# A helical minibinder against a DUF3969 family protein

The binder covers a mostly helical surface of a DUF3969 family protein from Eubacteriales. One part presents a proline and a tyrosine with basic residues nearby; the other is rich in acidic side chains.

Target sequence: MFMNFLDNIISENEEKILLINIVGVLETLRKGNLSINEAEKFLFSPYFINKLKRGDCNYEIIDILERGCELEDIASLLPQNLEKNIMELKEQALKVIKKYPKFENKFWV

Starting binder, 74 residues: SLQAFANELQAKLEETFKEYEDVAKRHEEAAAAGDDEELEEELREEMEYFRFDMEYIMRKMRKVQGLMEAEAAQ

Predicted starting complex, target first:
Amino acid sequence: MFMNFLDNIISENEEKILLINIVGVLETLRKGNLSINEAEKFLFSPYFINKLKRGDCNYEIIDILERGCELEDIASLLPQNLEKNIMELKEQALKVIKKYPKFENKFWV
Amino acid sequence: SLQAFANELQAKLEETFKEYEDVAKRHEEAAAAGDDEELEEELREEMEYFRFDMEYIMRKMRKVQGLMEAEAAQ
């Protein structure tokens, strides 16, 4: 199953939601409740990143996702560094979130 | 180790290729039937998903091979 996520330009609200999901995935990964392979299927996918690039997604998000694709390398080659790298990537995502406008809580009815 | 990681990448590439072949066969069958355009497009997208994965794995394998060769030359 693959993410059927956008053939179109991504909005600021969607970018903020994506960043929140990235932080959640990274924390779940850090706690050991999600594998790197699962995270690759969900977010750290070269296919997904390419679709986001075609939609002119903020390059700071693209950078985070591309670095997420390298976590497998760290896990295999430098496993003692894995948690530190996950935490650094999460902090990078949190810094980017601060640049986004506040969500408006609107009633959809 | 580099060799252990190279072995992992090779295994991942082989598995991904098998998944790609399965989707490609299903796409060929759907195209021949010609009665479900939505299925055809979904299978084409899934083929691209695996193609991007395979290309990325192969790039890593080339990088790891280069690192192993550099290590051996020291």

The binder's first helix meets target E40, E72, D73, S76 and L77, while its second runs from target Y47 and P46 to the acidic stretch following C69. All structures and outcomes here are model predictions, untested by experiment. Each candidate is made from, and compared with, the current lead, initially the starting binder. Edits always name binder residues.

## L2F+F5S+E46M

L2F+F5S+E46M gives a large predicted loss. Binder L2 and F5 both rest against target L77, with F5 also covering D73 and S76; E46 has no steady partner. The candidate cannot be placed reliably. Stripping the ring from position 5 plausibly empties this contact, though no edit is tested alone.

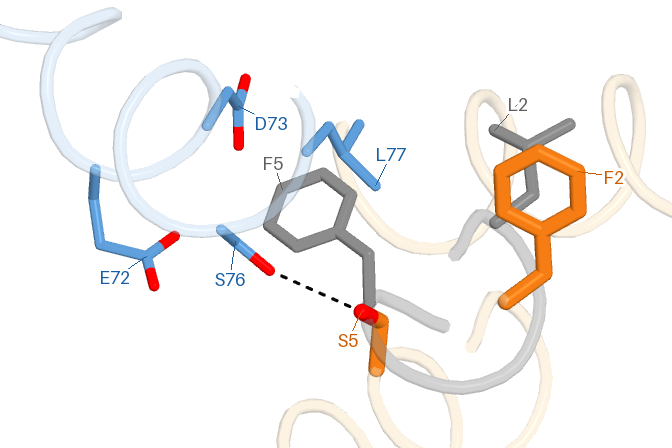
F5S and L2F near target D73, S76 and L77, with old side chains gray, new ones orange and target residues blue. In every panel, a dashed line is a polar contact in that particular model; the text follows the consensus of the predictions, so the two can differ.

## E46Q+E48I+K60M

A large predicted loss follows E46Q+E48I+K60M. In the current lead, E48 lies against target Y47, and K60 forms salt bridges with target E72 and D73 and a hydrogen bond to the C69 backbone. Methionine can supply neither charge nor that bond, which may explain why the binding mode becomes uncertain.

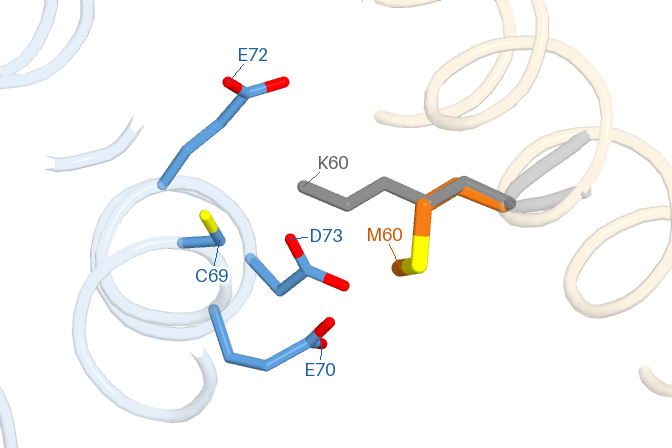
K60M, overlaid on the earlier pose, near target C69, E70, E72 and D73.

## E21F+F52A

E21F+F52A is a predicted loss. Position 21 makes no steady target contact either way. Alanine at 52 still touches target P46 and Y47 but lacks phenylalanine's reach to N50. Binder Y56 and K60 also lose their hydrogen bonds to target E70 and the C69 backbone, suggesting that a smaller side chain lets the helix settle differently.

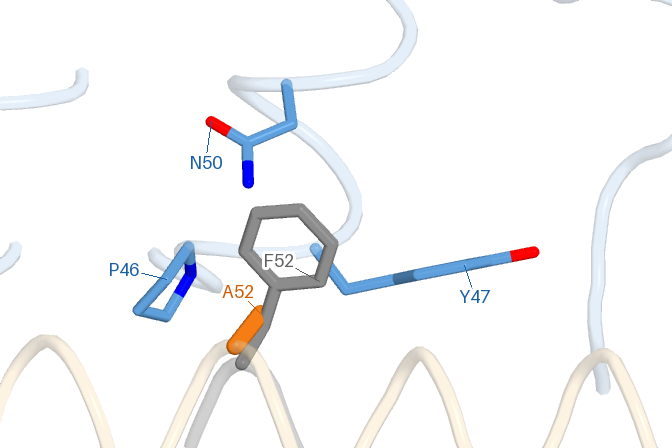
F52A beside target P46, Y47 and N50.

## Y49L+F52K

With Y49L+F52K, the predicted loss is large. Both original rings contact target Y47; Y49 also meets target F2, and F52 covers target P46 and N50. No dependable complex emerges. Removing both rings while bringing a charge onto this largely nonpolar patch is a likely cause.

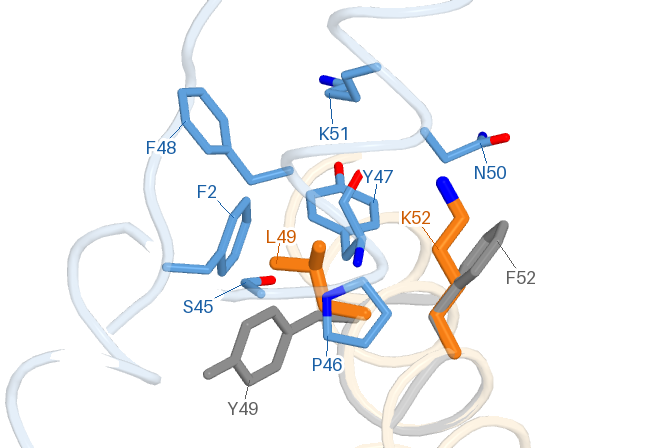
Y49L and F52K, overlaid on the earlier pose, near target F2, P46, Y47 and N50.

## E46K+F52L+K63R

E46K+F52L+K63R brings a predicted gain. Leucine at 52 keeps the contacts with target P46 and Y47, so an aromatic ring appears dispensable. R63 forms a salt bridge with target E70, where lysine had no steady partner, while position 46 still has none. The new bridge is an attractive but unisolated explanation. All three edits enter the current lead.

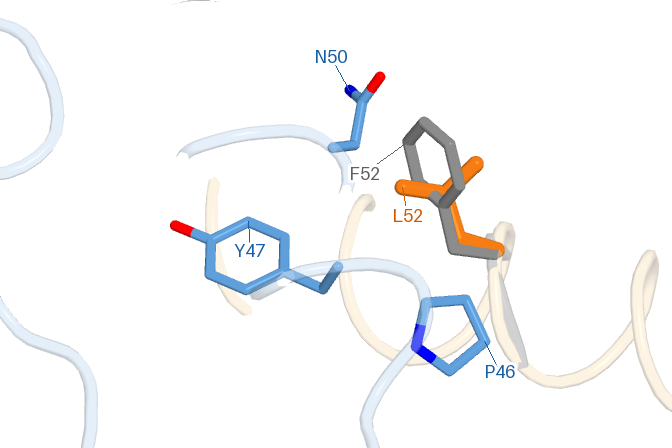
F52L beside target P46, Y47 and N50.

## F5L+Y49V+L52W

For F5L+Y49V+L52W, the result is a large predicted loss. Binder Y49 now hydrogen-bonds to the backbone of target K41, besides touching F2 and Y47. Valine lacks that hydroxyl, leucine offers target L77 less surface than F5, and tryptophan may crowd target P46. With no trustworthy placement, these possibilities remain unresolved.

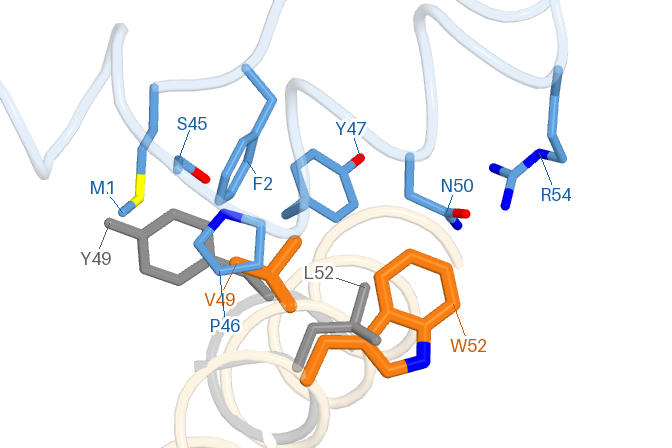
L52W and Y49V, overlaid on the earlier pose, near target F2, P46, Y47 and N50.

## F5Q+K12F

F5Q+K12F produces a large predicted loss. The pair makes the side chain against target L77 polar and removes the charge with which K12 bridges target E40 and E72. The model no longer settles on an arrangement, perhaps because both footholds of the first helix are mismatched.

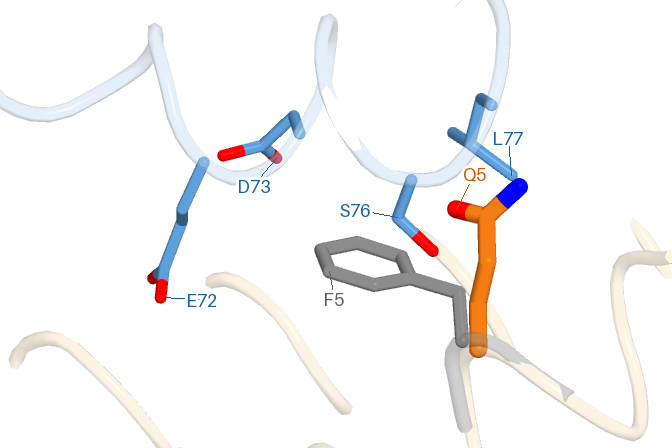
F5Q, overlaid on the earlier pose, near target D73, S76 and L77.

## K46R+D53Y

K46R+D53Y comes out as a predicted loss. Position 46 remains without a steady partner. Whereas D53 only grazes target P46, tyrosine hydrogen-bonds to target E40. Binder Y56 also gains a bond to the target C69 backbone, while binder E8 loses its bond to target S76. These contacts do not readily explain the decline; added hydrogen bonds need not improve a design.

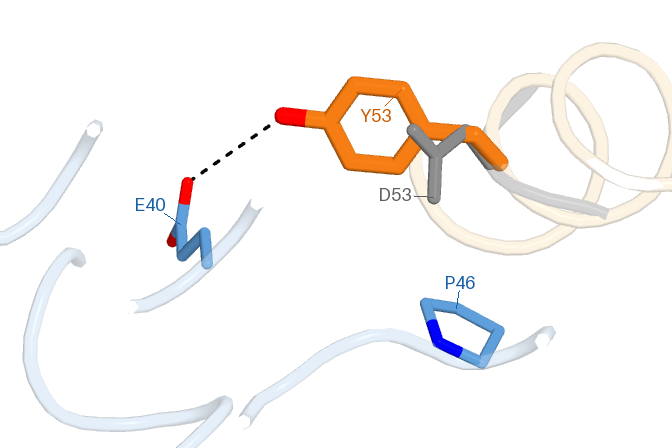
D53Y near target E40 and P46.

## L52M+D53V+Y56R

The predicted loss from L52M+D53V+Y56R is large. All three original residues touch target P46, D53 only lightly; Y56 also lies against target C69 and hydrogen-bonds to E70. The new interface is too uncertain to read. Arginine may suit the proline and cysteine poorly despite the nearby acids, and valine is a weak helix former.

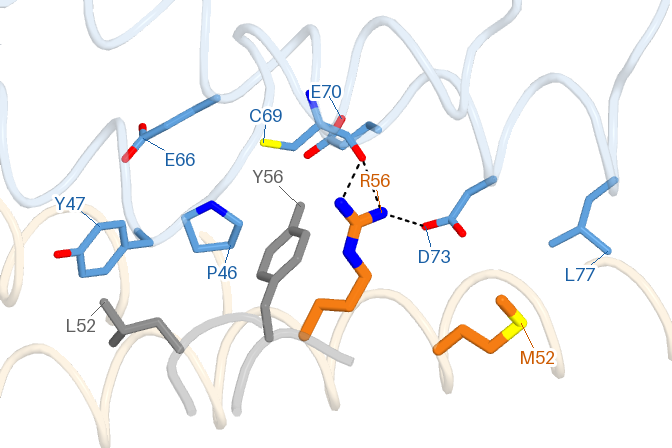
Y56R and L52M near target P46, Y47, C69 and E70.

## D53N+Y56L

D53N+Y56L yields a predicted gain. Leucine retains the contacts with target P46 and C69 while giving up tyrosine's hydrogen bond to E70. N53, like the aspartate, just brushes P46. Elsewhere, binder E45 settles against target Y47, and binder R63 adds a salt bridge with target D73. Closer seating, or less negative charge facing an acidic surface, could be responsible. Both edits carry forward into the current lead.

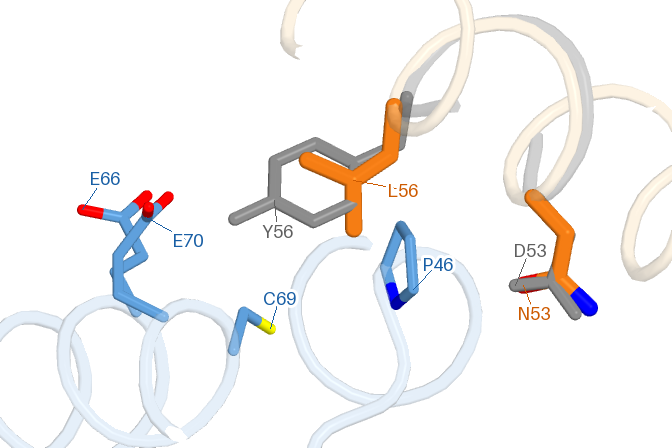
Y56L and D53N near target P46, C69 and E70.

## K12S+E48Q

K12S+E48Q leads to a large predicted loss. In the current lead, K12 pairs with target E40 and E72, while E48 pairs with target R54 and leans on Y47. Both replacements are polar but neutral, and the binder's position becomes doubtful. Glutamine nearly preserves glutamate's shape, which points toward lost charge pairing at one or both sites.

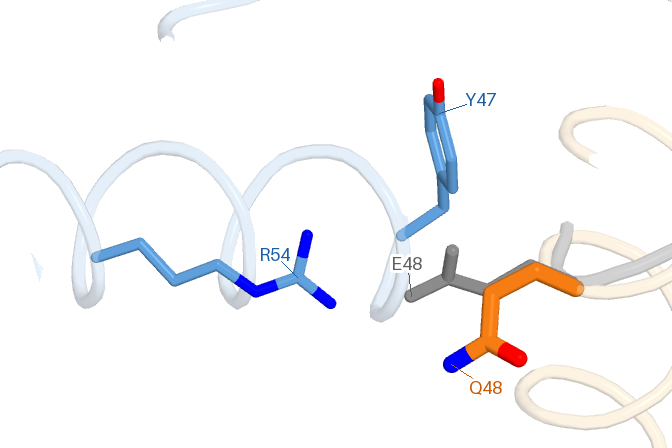
E48Q, overlaid on the earlier pose, near target Y47 and R54.

## F5H+E48D+K60H

F5H+E48D+K60H also gives a large predicted loss. Histidine is more polar than F5 against target L77, and shorter and less often charged than K60 beside target E72 and D73. Aspartate keeps the charge of E48 but may fall short of target R54. No reliable geometry is available to separate these effects.

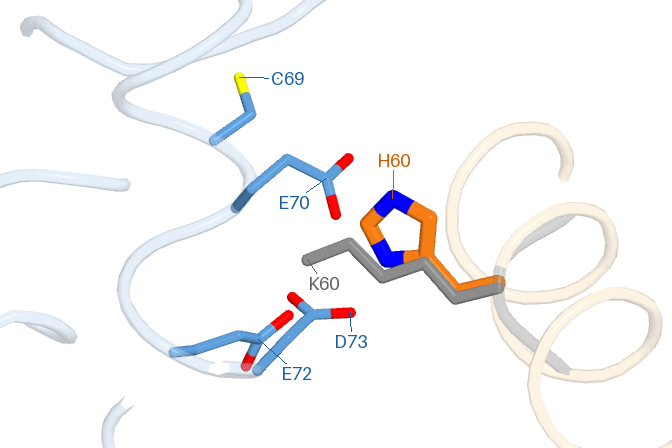
K60H, overlaid on the earlier pose, near target C69, E72 and D73.

## E48R+L52F+N53D

A large predicted loss accompanies E48R+L52F+N53D, and the complex is poorly defined. Positions 52 and 53, beside target P46, return to residues the starting design accommodates. Suspicion therefore falls on E48R, which replaces the partner of target R54 with a like charge, although the reversions may contribute.

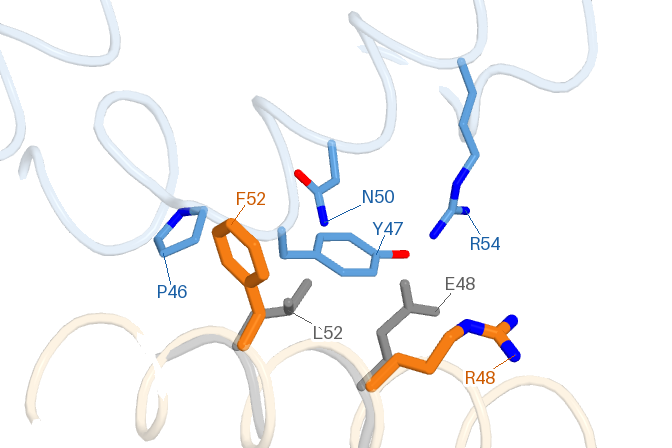
L52F and E48R, overlaid on the earlier pose, near target P46, Y47, N50 and R54.

## S1W+Y49Q+L52K

S1W+Y49Q+L52K ends in a large predicted loss. S1 only skims target S76 and L77. Y49 holds the target K41 backbone and Y47, and L52 now covers target P46, Y47 and N50. The candidate has no convincing placement; as with Y49L+F52K, losing the tyrosine and charging position 52 may spoil this patch.

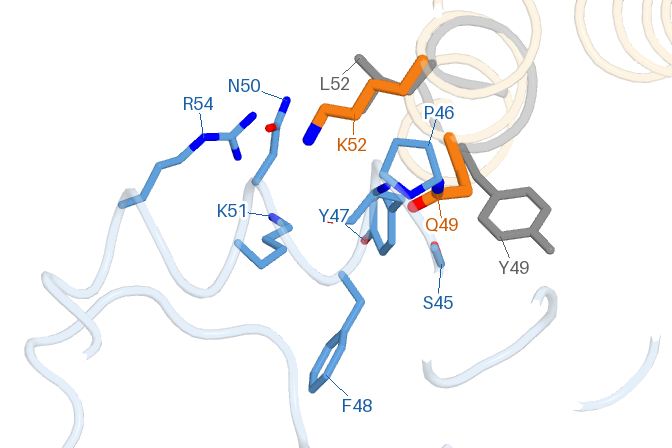
Y49Q and L52K, overlaid on the earlier pose, near target P46, Y47 and N50.

## F5Y+N53M+K60E

From F5Y+N53M+K60E comes a large predicted loss. Tyrosine adds a hydroxyl near target D73, S76 and L77, and methionine enlarges a marginal contact with P46. K60E puts an acid where lysine paired with target E72 and D73. Repulsion there is the simplest inference, though the uncertain structure cannot confirm it.

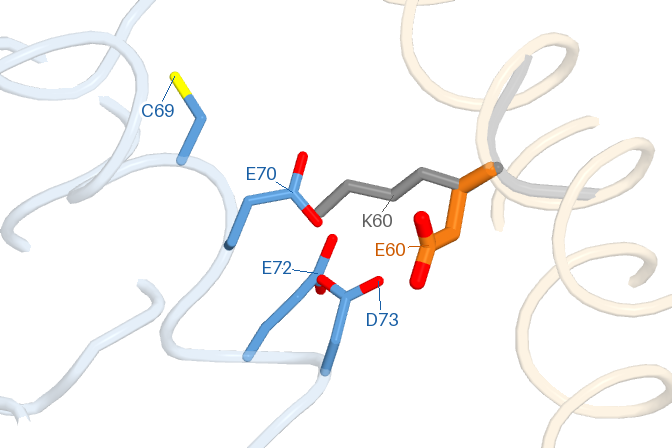
K60E, overlaid on the earlier pose, near target C69, E70, E72 and D73.

## L2F+E48N+L52F

L2F+E48N+L52F registers a large predicted loss, again with no well-defined complex. Phenylalanines add bulk against target L77 and the P46/Y47 patch, while asparagine cannot keep E48's salt bridge with target R54. Because the starting design accommodates F52, the other edits are likelier causes.

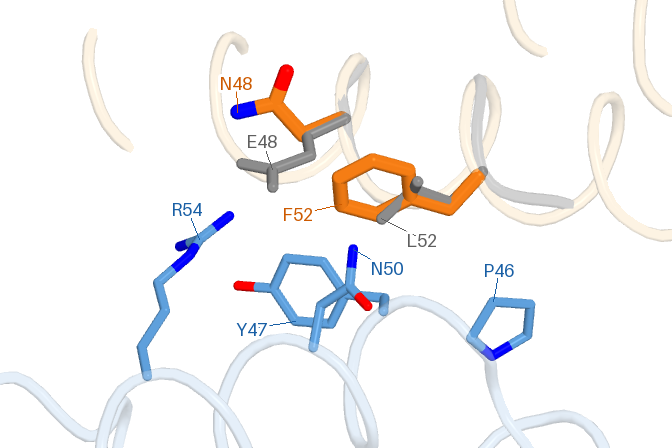
L52F and E48N, overlaid on the earlier pose, near target P46, Y47, N50 and R54.

## The resulting design

The best design overall carries E46K+F52L+D53N+Y56L+K63R, a large predicted gain over the start, with a confidently modelled interface.

Final sequence: SLQAFANELQAKLEETFKEYEDVAKRHEEAAAAGDDEELEEELREKMEYFRLNMELIMRKMRRVQGLMEAEAAQ

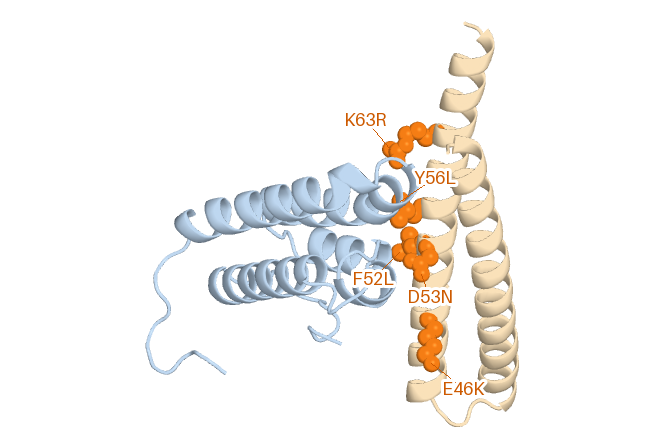
The whole final complex, with the target pale blue, the binder pale orange and side chains that differ from the start as orange spheres.

## What this target wants

The predictions favor nonpolar contacts flanked by matched charges. On the binder, that means L2 and F5 against target L77, leucines at 52 and 56 around target P46, and Y49 touching target Y47 while bonding to the K41 backbone. A small neutral asparagine fits at 53.

The target's acids are best met by basic binder residues: K12 for E40 and E72, K60 for E72 and D73, and R63 for E70 and D73. Conversely, binder E45 and E48 complement target K51 and R54, and binder E8 hydrogen-bonds to target S76.

The predictions argue against neutralizing or reversing the charges at 12, 48 and 60, replacing F5 or Y49, and putting alanine, tryptophan or lysine at 52. Since every candidate combines edits, these preferences are inferences about individual positions.